# Nanobody substitutions against the RutC family protein HD_0322

The target is HD_0322, a bacterial protein of the RutC family.

Target sequence: MLKRFHTGDLVSRMVTHNGVVHLSGLTSRDTKKGLADQTREVLERIEEALAEAGSDKSRILTATIWLADFKDKEEMNAIWRNWLPAGAAPARAAMQVELGKGILIEIMVQAACD

Starting nanobody: EVQLVESGGGLVKPGGSLRLSCAASGFTFSTATMAWFRQAPGKEREFVSKIIGRDTTKYADSVKGRFTISRDNAKNSLYLQMNSLRAEDTAVYYCARVIPGFDKNRNIWGQGTLVTVSS

The predicted pose of the binder on its target:
């Protein structure tokens, strides 16, 4: 059964189908924060979205990470590592792209859900 | 219709304790992220604590070790146990349902309950 959550004109915040939740990409709302703070905010918002869809961070299947500057990758990796439960690393790609003004990181995940 | 009704505020001496409650209705409580915020006179509303899913909790630095957030999904209720209260904890405390958004979350607010910490 296909379900959509918090659907706007162009995107849904989350879509569930066949036991998988698909989150739209998440960014920080505070463009004055540094990379670490933006990353922590994005990860927290991912946790909130997954919980609402009946999932959690231990059930993430895939993660796509966009960074504004690859010099930030190792700082992001440290936060990501500490955030993940042991043994629960998803399939992941991280890449450098031009993001909106002040946005240092965007993350999109898919996770198993009930 | 989402409704959040806070209770348990009052006057308490420094060093004392209070337990705030928030009765929730109109949404699936057990999967919702719930939070407490507070607003002191003349100041902006500030984050106090949140609970994500079953048991992931976050706290503002100013309250860590003194306040405990919890939920009872059977009673659709959110709680804030406040210990070792200080004068600077005086504020109107708000229960919030946090709705995940794209760039920022939306919050649905209760009416608030006043906590006064005074000698």
């Amino acid at each position: 059964m296909l379900k959509r959550f918090h659907t706007g004109d162009l995107v849904s915040r989350m879509v569930t189908h066949n036991g998988v939740v698909h989150l739209s990409g998440l960014t920080s709302r505070d463009t004055k924060k540094g990379l670490a703070d933006q990353t922590r905010e994005v990860l927290e918002r991912i946790e909130e979205a997954l919980a609402e869809a009946g999932s959690d961070k231990s059930r993430i299947l895939t993660a796509t990470i966009w960074l504004a500057d690859f010099k930030d990758k190792e700082e992001m990796n440290a936060i990501w590592r500490n955030w993940l439960p042991a043994g629960a690393a998803p399939a992941r790609a991280a890449m450098q792209v031009e993001l909106g003004k002040g946005i240092l990181i965007e993350i999109m995940v898919q996770a198993a859900c009930d | 219709e989402v409704q959040l009704v806070e209770s348990g505020g009052g006057l308490v001496k420094p060093g004392g304790s209070l337990r705030l409650s928030c009765a929730a209705s109109g949404f699936t409580f057990s999967t919702a992220t719930m939070a407490w915020f507070r607003q002191a006179p003349g100041k902006e509303r500030e984050f106090v604590s949140k609970i994500i899913g079953r048991d992931t909790t976050k706290y503002a630095d100013s309250v860590k070790g003194r306040f405990t957030i919890s939920r009872d999904n059977a009673k659709n209720s959110l709680y804030l146990q406040m210990n070792s209260l200080r004068a600077e904890d005086t504020a109107v405390y708000y229960c919030a349902r946090v709705i995940p958004g794209f760039d920022k979350n939306r919050n649905i607010w209760g009416q608030g309950t006043l906590v006064t910490v005074s000698s």

The site lies along a target helix bearing E44, R45, E47, E48, A49, A51, E52 and A53. It extends to R13 and M14 in a strand and to H6, L26, R29 and G54 in loops.

In the starting binder, T31 and T33 of CDR1 and K50 and I52 of CDR2 lie against the helix. CDR3 meets the helix too, and reaches toward target H6, R13 and R29. Numbering is sequential along each chain and follows no antibody scheme.

All structures here are computed, and every outcome comes from comparing predicted interfaces, with nothing measured. Substitutions are always in the binder, and each trial is judged against the current lead, initially the starting nanobody.

Trial 1. Will the target be bound less tightly after V98→Y? Prediction: Yes, less tightly. Binder V98, in CDR3, only grazes target E48, and with tyrosine there the binder cannot be placed reliably. So faint a contact explains little, though the larger ring might disturb the shape of the loop.

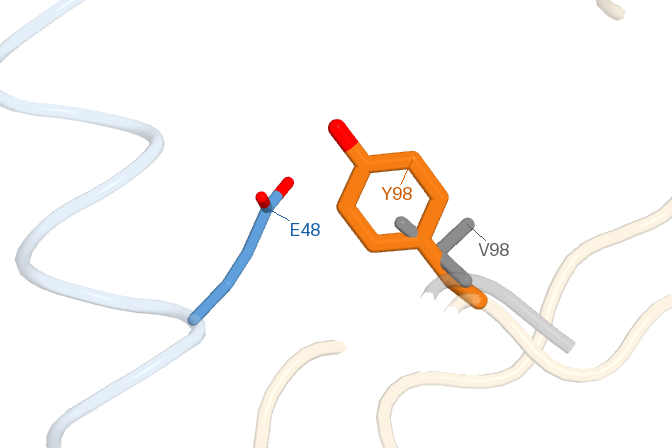
V98→Y beside target E48, with the old side chain gray, the new one orange and target residues blue, as in all close-ups. Each close-up shows one of several predicted models, with close polar atoms joined by dashes; the text goes by what most predictions agree on, which may be fewer bonds.

Trial 2. Good or bad for binding: K50→H/F102→H? Prediction: Bad. Binder K50 forms salt bridges with target E44 and E48, while F102 in CDR3 rests against target V11, S12 and R13. The variant has no dependable modelled position. Histidine is shorter than lysine and mostly uncharged, so it probably suits the glutamates less well, but either substitution could be responsible.

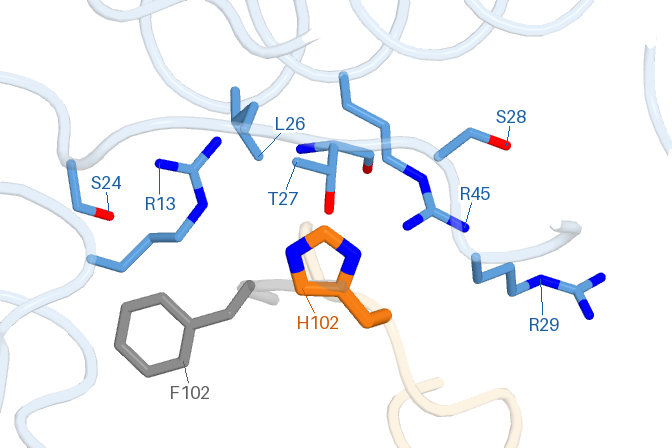
F102→H, overlaid on the earlier pose, with target R13, S24, L26, R29 and R45.

Trial 3. Could G101→L/F102→Y give the binder a tighter hold on the target? Prediction: Yes, a tighter hold. In CDR3, G101 offers a backbone hydrogen bond to target R13, whereas leucine nestles against target H6, R13, M14 and A49. The ring at binder position 102 leaves target V11, S12 and R13 to lie against H6 and hydrogen bond with it, and the residue makes backbone hydrogen bonds to target R29 and R45.

Elsewhere, binder K58 gains a salt bridge with target E44, and binder I99 and P100 gain backbone bonds to target R29, while binder N105 loses its bond to target E48. Leucine plausibly fills space that glycine leaves empty, although the credit cannot be divided. Both substitutions enter the current lead.

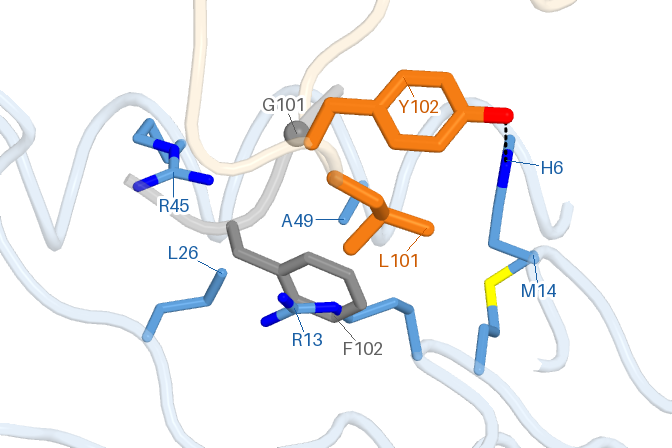
G101→L/F102→Y, with the old binder overlaid on the new pose, among target H6, R13, M14, L26, R45 and A49.

Trial 4. Is A32→P favourable or unfavourable for binding? Prediction: Unfavourable. Alanine and proline alike only brush target E52 from this CDR1 position. However, binder T31 loses its packing against target E52, as do binder K50 against target E44 and binder L101 against target M14. Binder P100 gains contact with target R45. Proline's rigid backbone may shift how the binder sits.

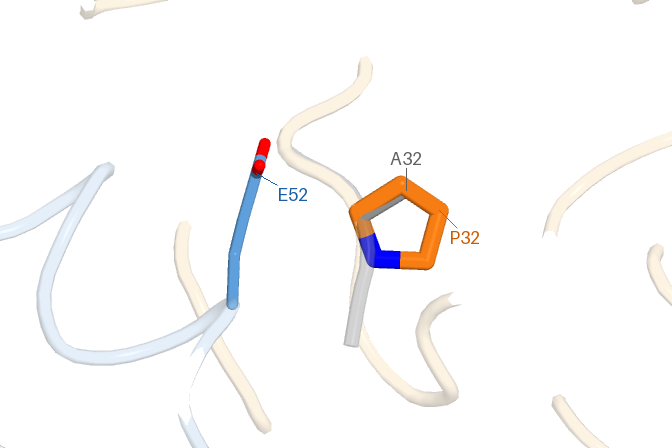
A32→P beside target E52.

Trial 5. Is K50→Y/K58→H expected to enhance or reduce affinity? Prediction: It is expected to reduce it greatly. Both CDR2 lysines lean on target E44 and pair with its charge, and binder K50 also pairs with target E48. No trustworthy arrangement emerges for the variant. Removing positive charge opposite an acidic helix is a likely cause.

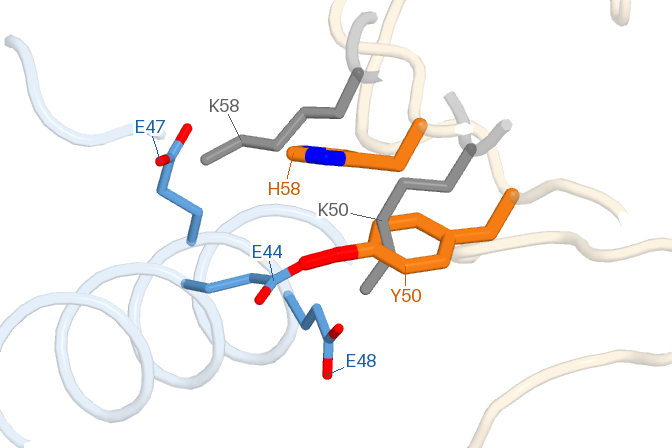
K50→Y/K58→H with target E44, E47 and E48.

Trial 6. Suppose I52→R/L101→S is introduced. What happens to binding? Prediction: It probably weakens sharply. Binder I52 lies across target E47 and E48, and binder L101 sits among target H6, R13, M14 and A49. The variant's placement is uncertain. Small, polar serine presumably gives up leucine's packing, and arginine may fit poorly despite its complementary charge, but the effects are not separated.

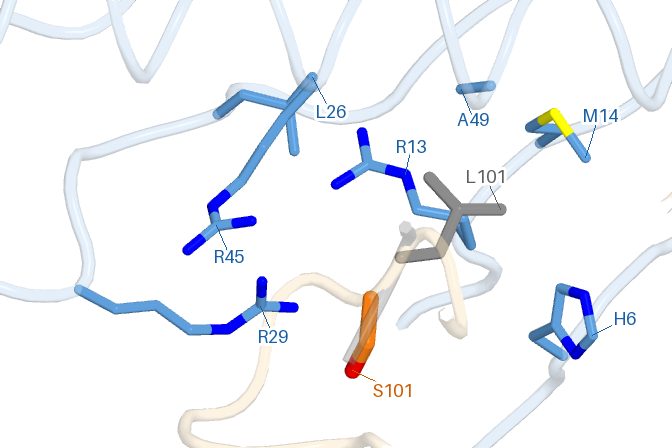
L101→S among target H6, R13, M14, L26, R29, R45 and A49.

Trial 7. Will the target be bound less tightly after K50→N/G53→V? Prediction: Yes, much less tightly. Neutral asparagine cannot reproduce the salt bridges from binder K50 to target E44 and E48. Binder G53, also in CDR2, scarcely reaches target A51, and valine could crowd or strain the loop there. Both explanations are inferences, as the variant yields no convincing complex.

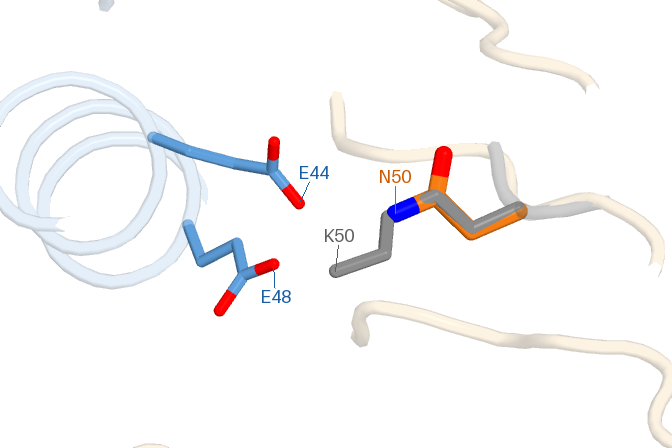
K50→N, overlaid on the earlier pose, with target E44 and E48.

Trial 8. Good or bad for binding: T31→R? Prediction: Good. Threonine in CDR1 touches target E52, and the longer arginine keeps that contact while reaching target G54. Binder I52 adds contact with target E44, and binder L101 gains packing against target L26 and a backbone bond to target R13. Binder I99 and P100 give up backbone bonds. Positive charge may suit this acidic end of the helix, although no salt bridge appears for the new arginine. R31 joins the current lead.

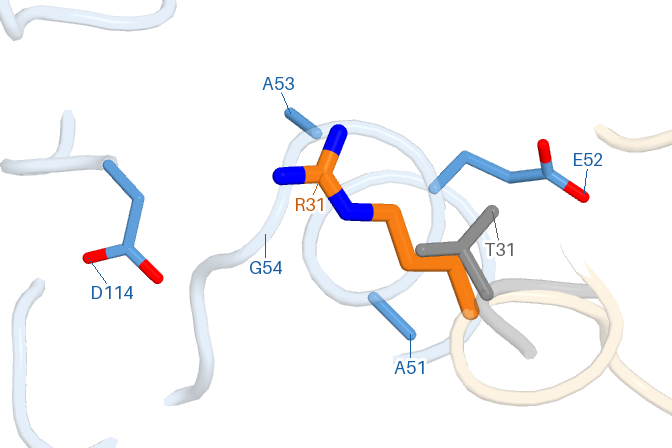
T31→R near target A51, E52, A53, G54 and D114.

Trial 9. Could R97→Y give the binder a tighter hold? Prediction: No, a looser hold. At the base of CDR3, R97 forms a salt bridge with target E52, which tyrosine replaces with a hydrogen bond. Binder L101 also loses its contacts with target R13, though binder Y102 gains packing against target V11 and S24. This lone substitution suggests that target E52 prefers a charged partner here.

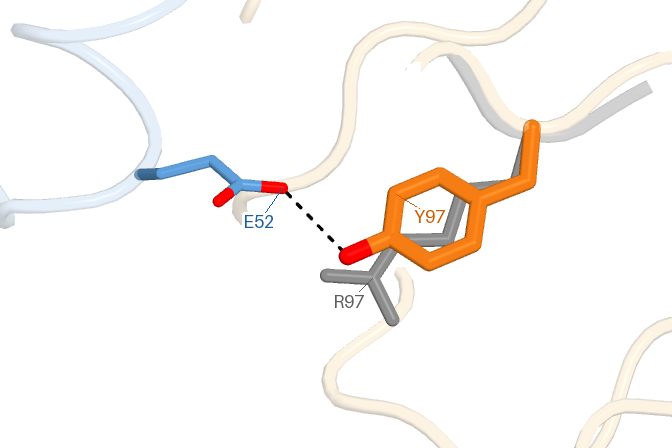
R97→Y beside target E52.

Trial 10. Is T33→Y favourable or unfavourable for binding? Prediction: Strongly unfavourable. Either residue rests on target E48 from CDR1, but the neighbours rearrange. Binder I52 moves from target E44 and E47 to A51 and E52, and binder P100 loses contact with target E48. Binder R31 gains a bond to the backbone of target E52. The bulky ring seems to displace the binder along the helix.

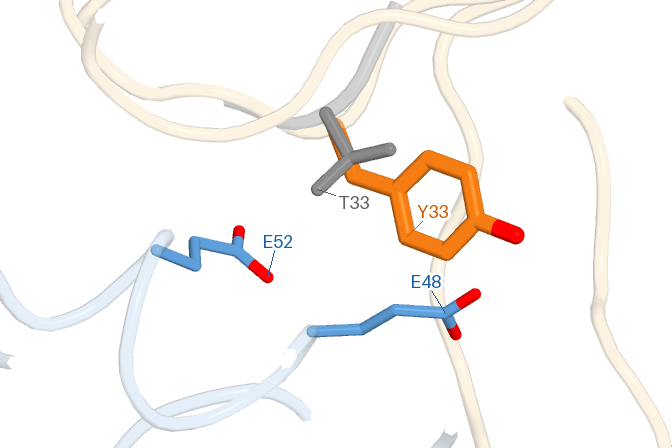
T33→Y, with the old binder overlaid on the new pose, beside target E48 and E52.

Trial 11. Is A32→P/K104→Y expected to enhance or reduce affinity? Prediction: A large reduction is expected. Before and after, binder position 32 only skims target E52, and position 104 in CDR3 only skims target R29. The losses lie elsewhere: binder D103 and N105 no longer hydrogen bond to target R29, and binder I52 leaves target E44. Proline alone is unfavourable in trial 4, so it probably contributes, while tyrosine's share is unknown.

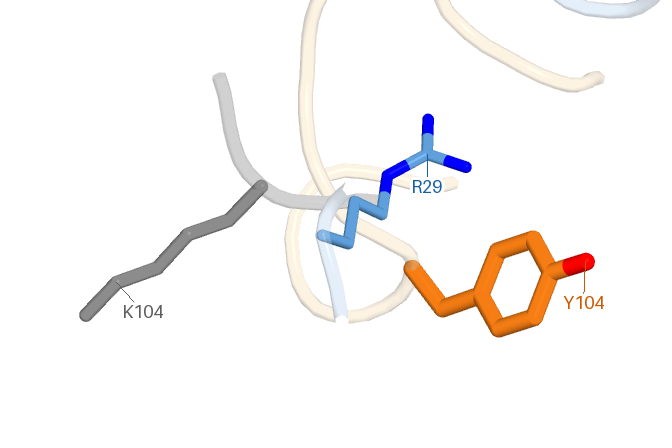
K104→Y, with the old binder overlaid on the new pose, beside target R29.

Trial 12. Suppose R31→S/I99→F is introduced. What happens to binding? Prediction: Probably little change at all. Serine retains contact with target E52 but not G54. In CDR3, I99 hardly meets target H6, whereas F99 makes a backbone hydrogen bond to target R29. Binder P100 gains contacts with target R45, while binder L101 and D103 lose backbone bonds. Gains and losses may cancel, and the current lead is unchanged.

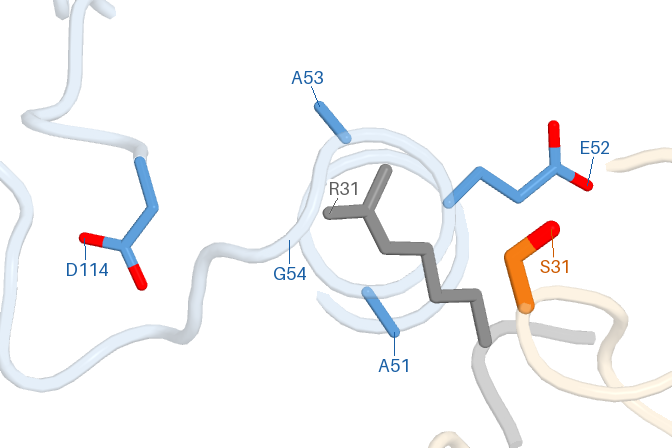
R31→S near target A51, E52, A53, G54 and D114.

Trial 13. Will the target be bound less tightly after R31→F/T56→S? Prediction: Yes, far less tightly. Binder R31 lies against target E52 and G54, but phenylalanine makes only glancing contact with target A51 and E52. In CDR2, serine turns the marginal contact of T56 with target E47 into a hydrogen bond. Binder I52 leaves target E44. The uncharged ring beside a glutamate seems the likelier problem, though it is not tested alone.

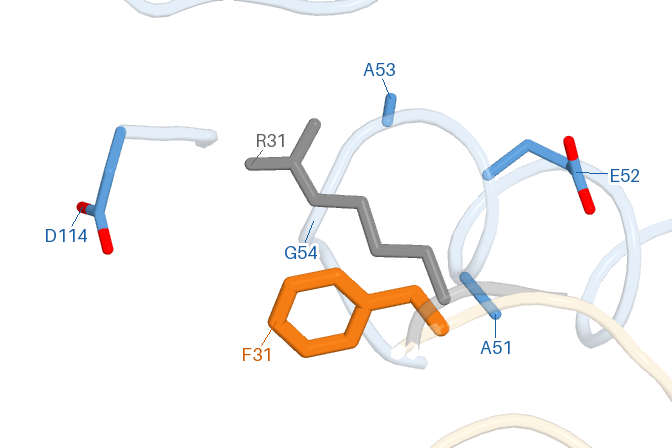
R31→F near target A51, E52, A53, G54 and D114.

Trial 14. Good or bad for binding: T56→S/Y102→V? Prediction: Neither good nor bad. Binder S56 again hydrogen bonds to target E47. Valine at binder position 102 loses the ring's contact with target H6 but keeps the backbone bonds to target R29 and R45. The ring may be dispensable, or serine may offset its loss. Neither substitution is carried forward from this trial.

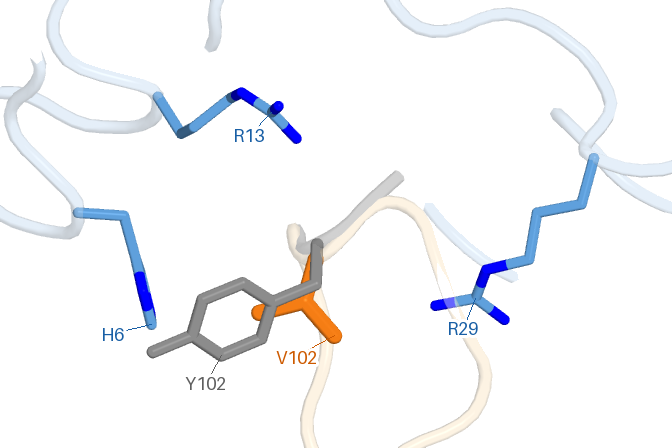
Y102→V with target H6, R13 and R29.

Trial 15. Could R31→G/K50→A give the binder a tighter hold? Prediction: No, a much looser hold. Glycine removes the side chain that meets target E52 and G54, and alanine removes the charge that pairs with target E44 and E48. The variant cannot be positioned with confidence. Lost attraction at both ends of the acidic stretch is a reasonable explanation.

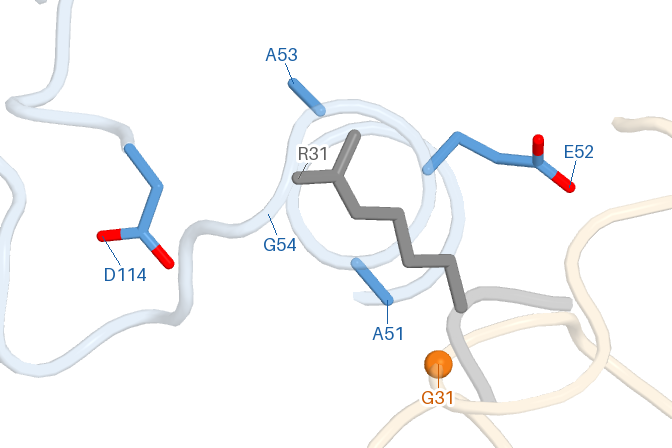
R31→G, overlaid on the earlier pose, near target A51, E52, A53, G54 and D114.

Trial 16. Is T56→S/I99→Y favourable or unfavourable for binding? Prediction: Favourable. Binder T56 and I99 have only faint contact with target E47 and H6, respectively. Now serine hydrogen bonds to target E47, and tyrosine makes a backbone bond to target R29. Binder P100 gains packing and a backbone bond with target R45, while binder R31, I52 and L101 lose contact with target G54, E44 and L26, respectively.

Phenylalanine brings similar CDR3 gains in trial 12, so an aromatic residue at binder position 99 may help seat the loop. Neither substitution is isolated, and both enter the current lead.

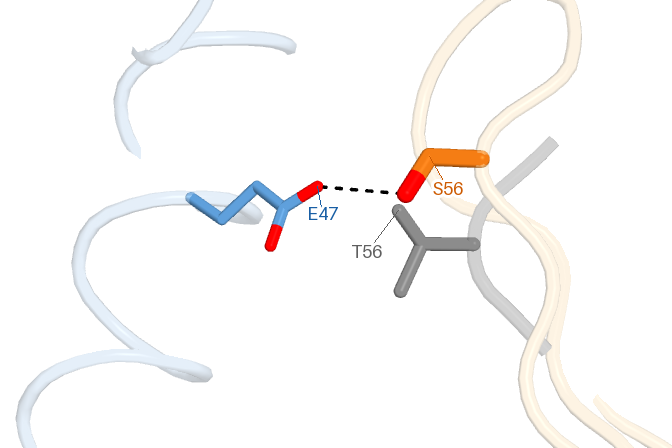
T56→S beside target E47.

Trial 17. Is I52→Y/Y102→Q expected to enhance or reduce affinity? Prediction: It is expected to reduce it. Tyrosine at binder position 52 covers target E44 as well as E47 and E48. Glutamine at binder position 102 trades packing against target H6 for a hydrogen bond, and keeps the backbone bond to target R29 but not R45. That loss may matter, but binder R31 and K58 also gain interactions, so the contacts give no clear explanation.

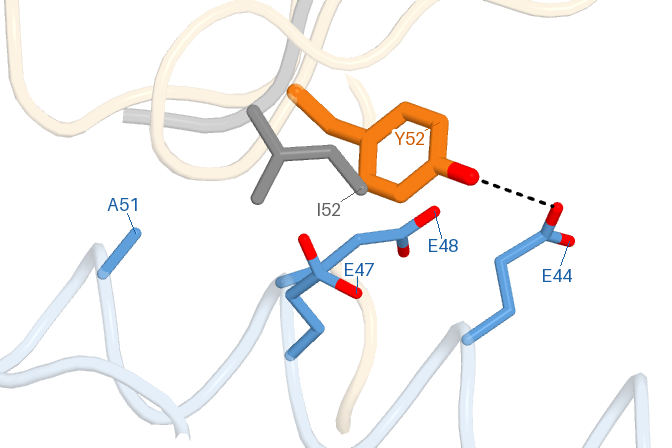
I52→Y with target E44, E47, E48 and A51.

Trial 18. Suppose R31→V/V98→R is introduced. What happens to binding? Prediction: It probably weakens a great deal. Valine at binder position 31 still touches target E52 but carries no charge. Binder V98 has little contact with target E48 and E52, whereas arginine forms a salt bridge with E48 and comes close to the positive target R29. Binder N105 gains contacts with that arginine of the target, while binder P100 loses packing against target R45. Repulsion, the lost CDR1 charge or both may outweigh the new bridge.

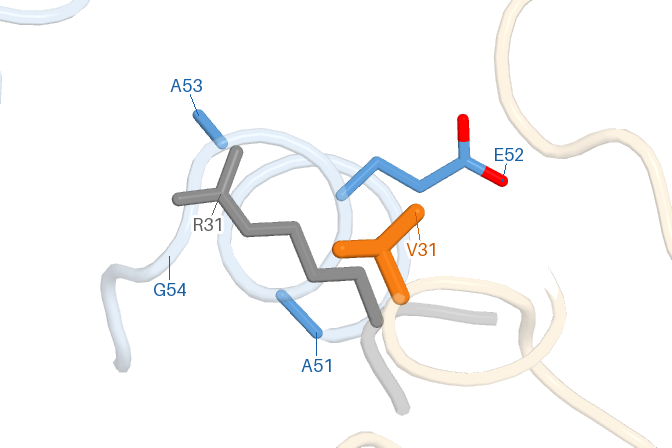
R31→V near target A51, E52, A53 and G54.

The best design overall is the lead from trial 16, carrying T31→R/T56→S/I99→Y/G101→L/F102→Y. It is predicted to bind far better than the starting nanobody, and its interface is modelled with confidence.

Final nanobody: EVQLVESGGGLVKPGGSLRLSCAASGFTFSRATMAWFRQAPGKEREFVSKIIGRDSTKYADSVKGRFTISRDNAKNSLYLQMNSLRAEDTAVYYCARVYPLYDKNRNIWGQGTLVTVSS

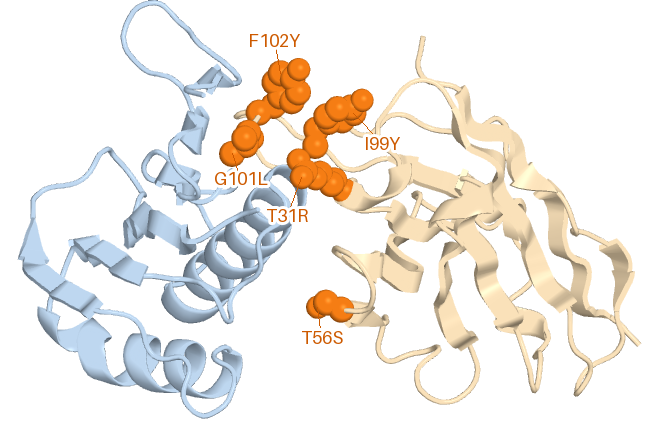
The whole final complex, with the target pale blue, the binder pale orange and side chains that differ from the start as orange spheres.

What does this target want from a binder? Along its acidic helix, the predictions favour positive side chains: binder K50 paired with target E44 and E48, binder R97 paired with target E52, and binder K58 and R31 resting on target E44 and E52, respectively. Single substitutions support the arginines, whereas the lysines are only changed alongside other residues. Between these charges, the favoured design keeps a compact T33 and an aliphatic I52, with a small, polar S56 bonding to target E47.

In CDR3, the predictions favour a hydrophobic L101 against target H6, R13, M14 and A49. Around it, binder Y99, P100 and Y102 make backbone bonds to target R29 or R45, the proline lies on the helix, and binder D103 pairs with target R13. An aromatic residue may help at binder position 99, while the need for one at 102 is less certain.

The predictions argue against proline at binder position 32 and tyrosine at 33, 97 or 98. Paired substitutions also suggest avoiding the loss of binder K50, a small polar residue at 101, and a positive charge at 98, close to target R29. A new contact is best judged together with what it displaces across the rest of the interface.